# Minibinder variants against a NadR/Ttd14 AAA domain-containing protein

The target is a bacterial NadR/Ttd14 AAA domain-containing protein.

Target sequence: MRIAVSGSHSLGKSTLVRDFHERYPEFVIEDEPYRFLAAQGERIHFAERASQRCNMLMTQHAIARINAARNTRPDMNVICDRSCLDFIPYSEYARAMGGSEGVPASERRTTLEVRADMQEKRDLKYPSDITAAAIERLWTTVLDSNALHSYDVIVFLPLTGDPAVDPAMENDGIRSVENFYRTWIDRAFKRLYREELPARCAVTCRVVEITGNRRERVTALAQVVADVENGN

Starting binder: GEDEELAEFLRLQEREMARILRIAGEDVDRAFDLQIDFLDRVKDRYGERVRSNPRFRAALGRHMSRFLAHYAEVERRAQ

All structures and binding effects here are computed rather than measured, and may be mistaken.

## Step 1: D37A and D44V

One would expect the D37A/D44V variant to bind more tightly than the starting design. On binder helix 2, D37 only grazes target G102, while D44 and both replacements make no lasting contact. Binder D29 and K43 lose their salt bridges to target R191 and E48, so the contacts do not explain the gain. Both mutations enter the running best.

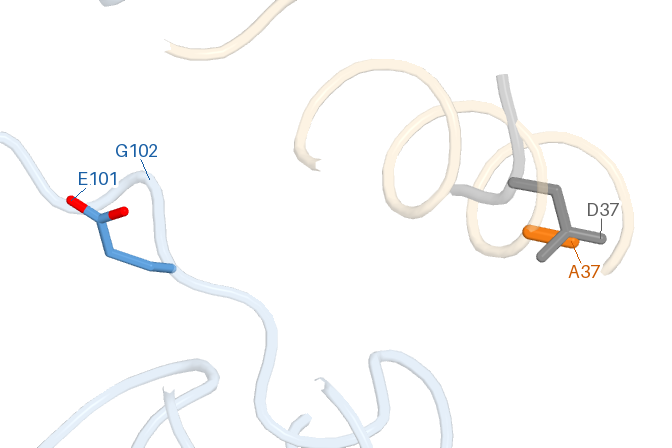
Binder D37A near target E101 and G102, with the old side chain gray, the new one orange and target residues blue. Each close-up shows one of several predicted models, with close polar atoms joined by dashes; only those that persist from model to model count as bonds in the text.

## Step 2: I36Q

The I36Q change seems to hurt predicted binding badly. On helix 2, I36 rests against target Y93, A96, M97 and W184, whereas the glutamine variant cannot be placed reliably. A polar amide probably suits this hydrophobic patch poorly. The running best keeps I36.

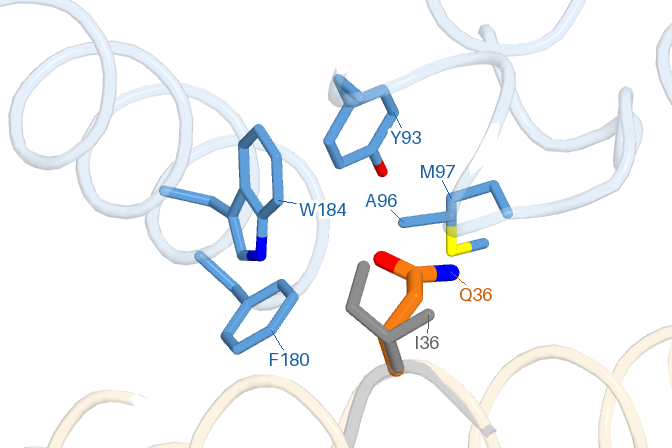
Binder I36Q, overlaid on the earlier pose, with target Y93, A96, M97, F180 and W184.

## Step 3: D40G

Predicted affinity after D40G: greatly improved. The helix 2 aspartate only brushes target M97 and Y126, and glycine stays at the edge of M97. Binder K43 now packs against target E48 and regains their salt bridge. Removing bulk and charge beside the methionine may let the helix settle better. G40 is carried forward.

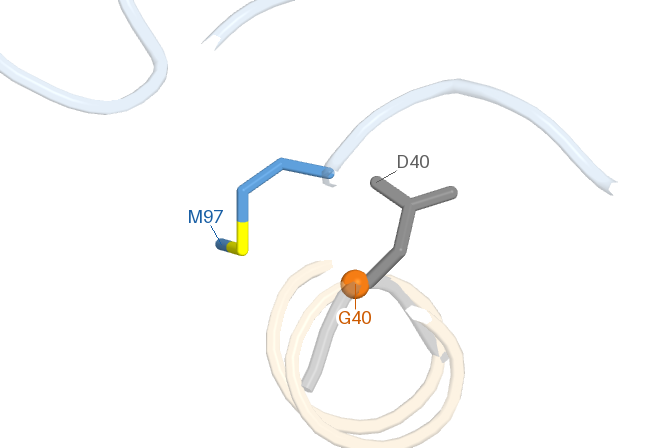
Binder D40G beside target M97, with the old binder overlaid on the new pose.

## Step 4: Q35L and K43L

With Q35L and K43L in place on helix 2, modelled binding is far weaker than for the running best. Position 35 still leans on target F180, but L43 gives up the salt bridge to target E48 and scarcely reaches E48 or M97. Step 1 tolerates losing that bridge, so it is a doubtful explanation, and neither mutation can be singled out. Both are dropped.

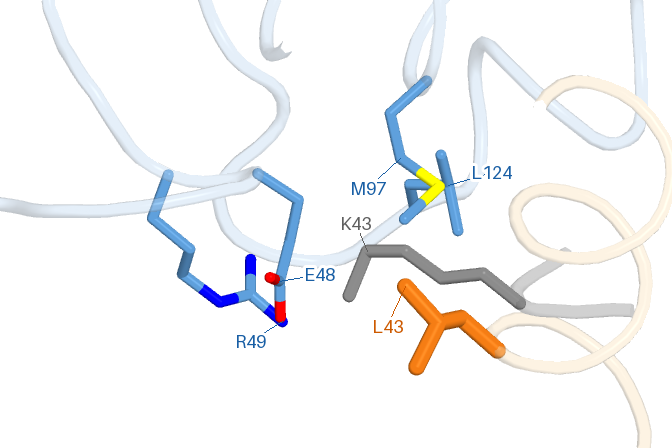
Binder K43L with target E48, R49, M97 and L124.

## Step 5: L39F and G40F

In simulations of the complex, the L39F/G40F variant is predicted to bind less favorably than the running best. F39 keeps leucine's contacts with target M97 and F180 and adds V177, while F40 reaches target M97, T111 and R115. Despite the added contact, adjacent rings may crowd this part of helix 2. Neither is kept.

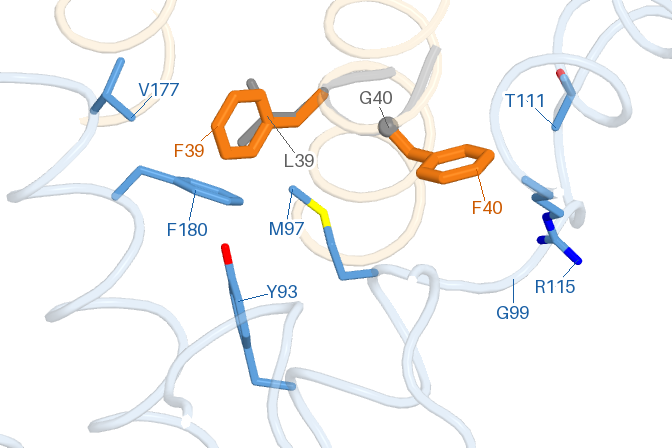
Binder L39F and G40F, overlaid in the new pose, near target M97, T111, R115, V177 and F180.

## Step 6: F32Q and G40Q

For variant F32Q/G40Q, computed affinity falls sharply relative to the running best. On helix 2, F32 lies against target F180, T183, W184 and R187; Q32 retains only W184 and R187, hydrogen bonding to the latter. Q40 contacts target M97 and bonds to its backbone. The pose shifts, and binder K43 stops packing against target E48. The new hydrogen bonds probably cannot replace the aromatic packing, though bulk at position 40 may also cost something. The pair is discarded.

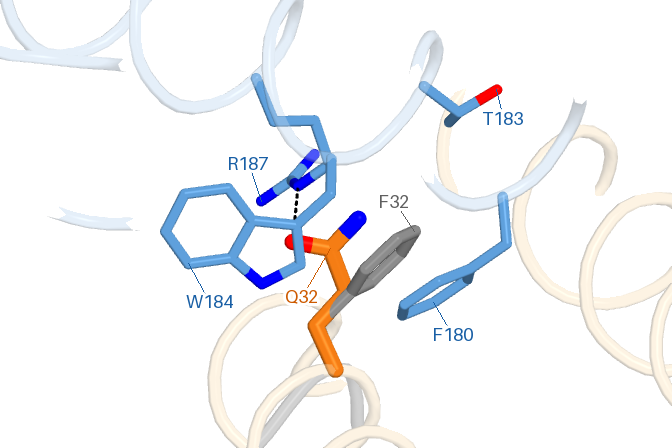
Binder F32Q, overlaid in the new pose, with target F180, T183, W184 and R187.

## Step 7: A37S and L68A

One would expect the A37S/L68A variant to bind more weakly than the running best. Where A37 skims target A96, serine hydrogen bonds to the backbone of target E101. On helix 3, shortening L68 removes its packing against target N179 and F180, a loss that plausibly outweighs the new bond. The running best stands.

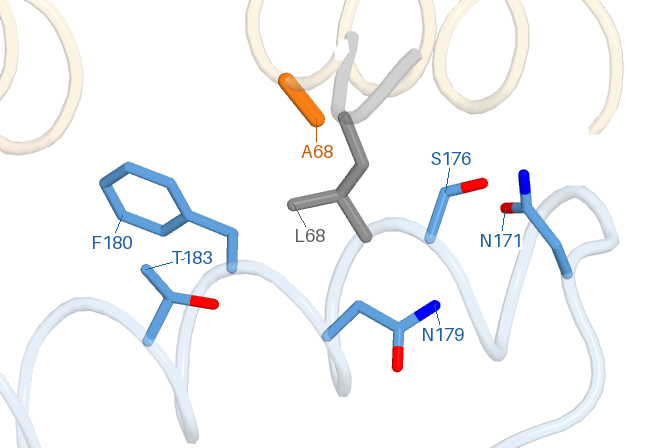
Binder L68A with target N171, S176, N179, F180 and T183.

## Step 8: G61R

The G61R change seems to do little to predicted binding. This helix 3 position keeps its backbone hydrogen bond to target S176, and arginine adds a bond to the backbone of target G173. Binder S65 loses one to target N171, so the effects may cancel. G61 stays.

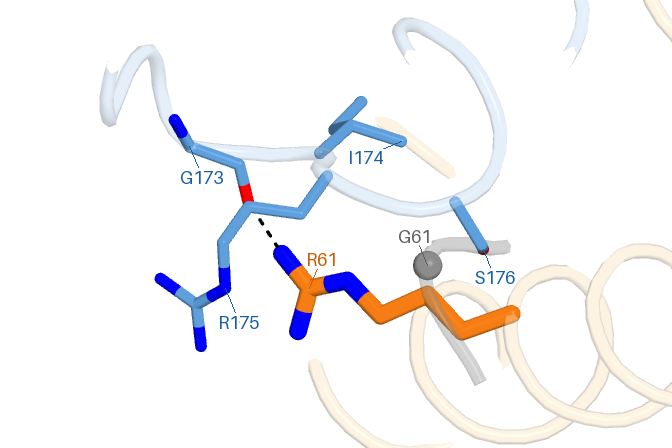
Binder G61R with target G173, I174, R175 and S176.

## Step 9: I36L and S65T

Predicted affinity after I36L and S65T: reduced. Like isoleucine, L36 touches target Y93, A96, M97, F180 and W184. On helix 3, T65 trades serine's hydrogen bonding with target N171 for a bond to target S176. Either side chain's altered branching could fit less well, but the contacts offer no clear cause. Neither mutation is retained.

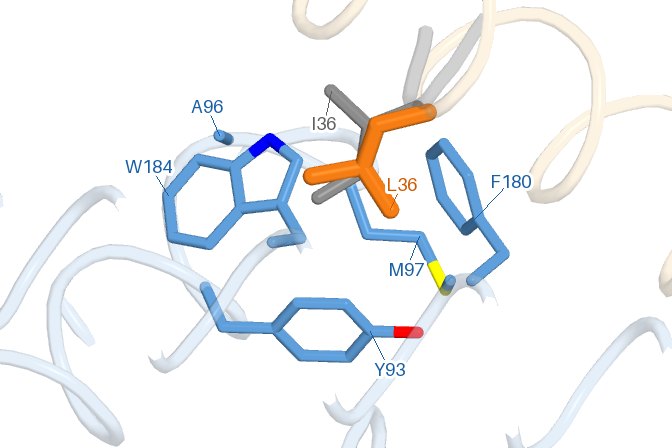
Binder I36L with target Y93, A96, M97, F180 and W184.

## Step 10: A69T and E75D

With A69T and E75D in place on helix 3, modelled binding is about the same as for the running best. Position 69 hardly meets target N171 either way, and the shorter D75 still forms a salt bridge with target R187. The bridge from binder K43 to target E48 disappears without evident net cost. The running best is unchanged.

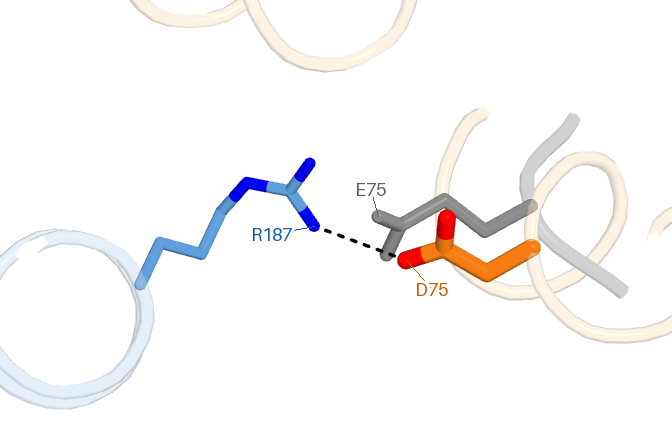
Binder E75D with target R187.

## Step 11: F32L and F67V

In simulations, the F32L/F67V variant is predicted to bind far less favorably than the running best. L32 holds on to target F180 and R187 but loses T183 and W184. On helix 3, V67 lacks phenylalanine's contact with target F180. Both replacements are hydrophobic, suggesting that size or ring shape matters at one or both sites. The phenylalanines stay.

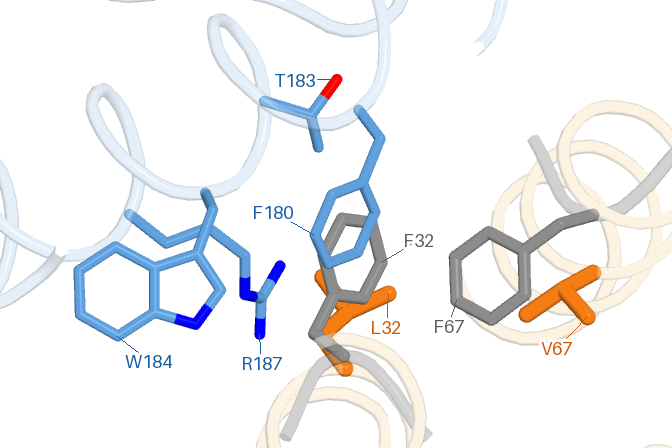
Binder F32L and F67V with target F180, T183, W184 and R187.

## Step 12: M64R

For variant M64R, computed affinity drops far below that of the running best. The helix 3 methionine sits against target S176 and F180, whereas arginine meets S176 and V177. Binder L60 also loses target V177, and binder S65 loses a hydrogen bond to target N171. A long, charged side chain probably disrupts the nonpolar packing around F180. M64 is retained.

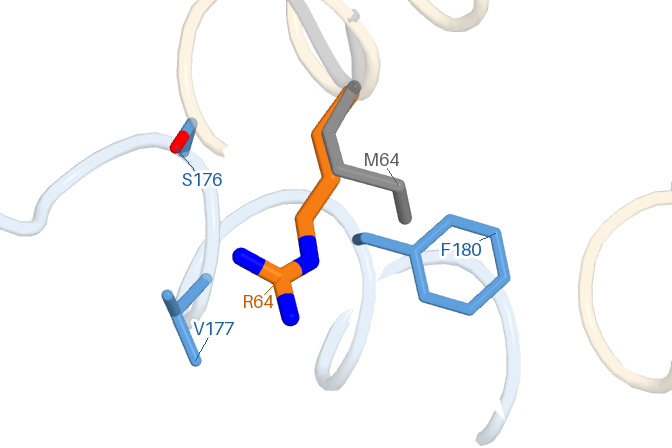
Binder M64R, overlaid in the new pose, with target S176, V177 and F180.

## Step 13: I36A and S65D

One would expect the I36A/S65D variant to bind more tightly than the running best. A36 keeps target Y93, A96, M97 and F180 but loses W184, and position 65 switches its hydrogen bonding from target N171 to S176. Binder R30 gains a salt bridge with target E101, binder L34 packs against that glutamate, and the backbone of binder F32 bonds to target W184. Alanine may let helix 2 sit closer, although the mutations' effects cannot be separated. Both join the running best.

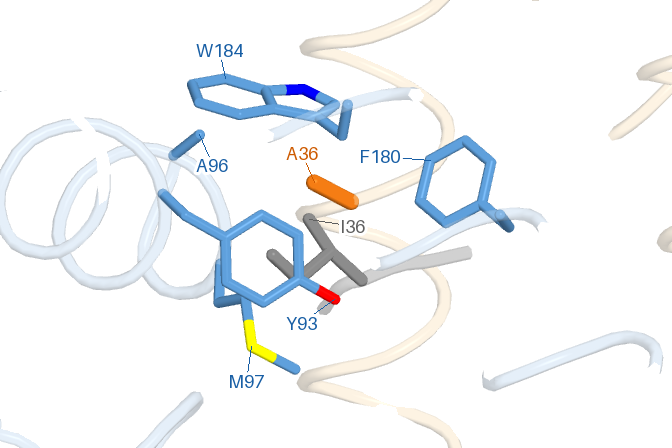
Binder I36A with target Y93, A96, M97, F180 and W184.

## Step 14: V44Q

The V44Q change seems to leave predicted binding about level. V44 now rests on target V114, while glutamine only grazes target R109 and V114. This helix 2 contact apparently contributes little. V44 remains.

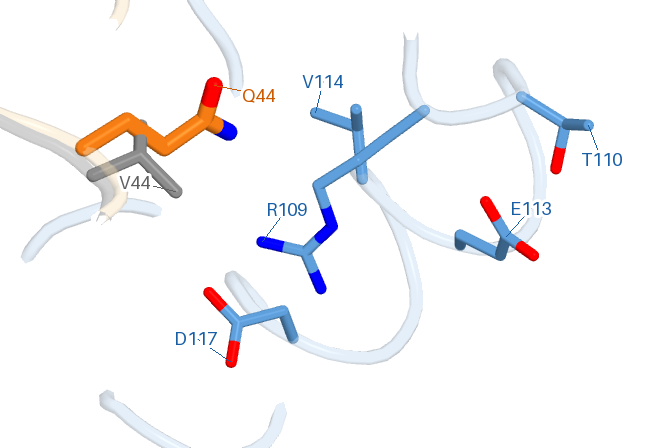
Binder V44Q with target R109, T110, E113, V114 and D117.

## Step 15: K43D

Predicted affinity after K43D: essentially unchanged. Aspartate still packs against target E48 but forms its salt bridge with target K121 instead, and binder M64 gains contact with target V177. These gains may offset the lost bridge and repulsion from target E48 and D117. K43 is kept.

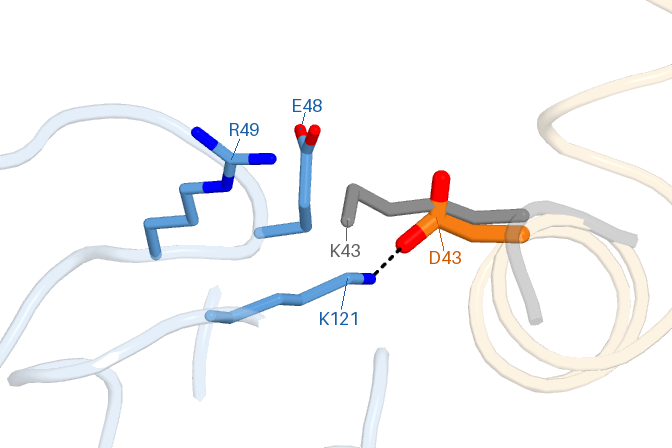
Binder K43D with target E48, R49 and K121.

## Combined design: I36A, D37A, D40G, D44V and S65D

The best design overall comes from step 13. It is predicted to bind far better than the start, with a confidently modelled interface.

Final binder: GEDEELAEFLRLQEREMARILRIAGEDVDRAFDLQAAFLGRVKVRYGERVRSNPRFRAALGRHMDRFLAHYAEVERRAQ

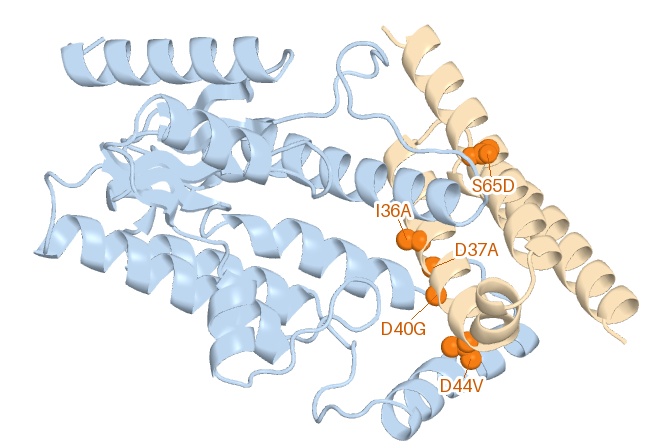
The final complex, with the target pale blue, the binder pale orange and side chains that differ from the start as orange spheres.

## What the target wants from a binder

The predictions favor hydrophobic packing from binder helices 2 and 3 around target F180 and W184: aromatic rings at binder positions 32 and 67, methionine at 64, and leucines at 39 and 68. Of these, only position 64 is tested alone. Near target M97, they favor small binder residues: glycine at 40, and alanine at 36 when paired with an aspartate at 65 that bonds to target S176.

Around this core, the favored design pairs binder D29 with target R187 and R191, binder E75 with target R187, and binder arginines 15, 19 and 30 with target E107 or E101. Binder positions 43, 44 and 61 each tolerate a polar substitution.

The predictions argue against glutamine at 36, aspartate at 40 and arginine at 64, and against combinations that shrink the core phenylalanines, put rings at 39 and 40, or put leucines at 35 and 43. They tend to reward a close nonpolar fit over extra hydrogen bonds gained at its expense.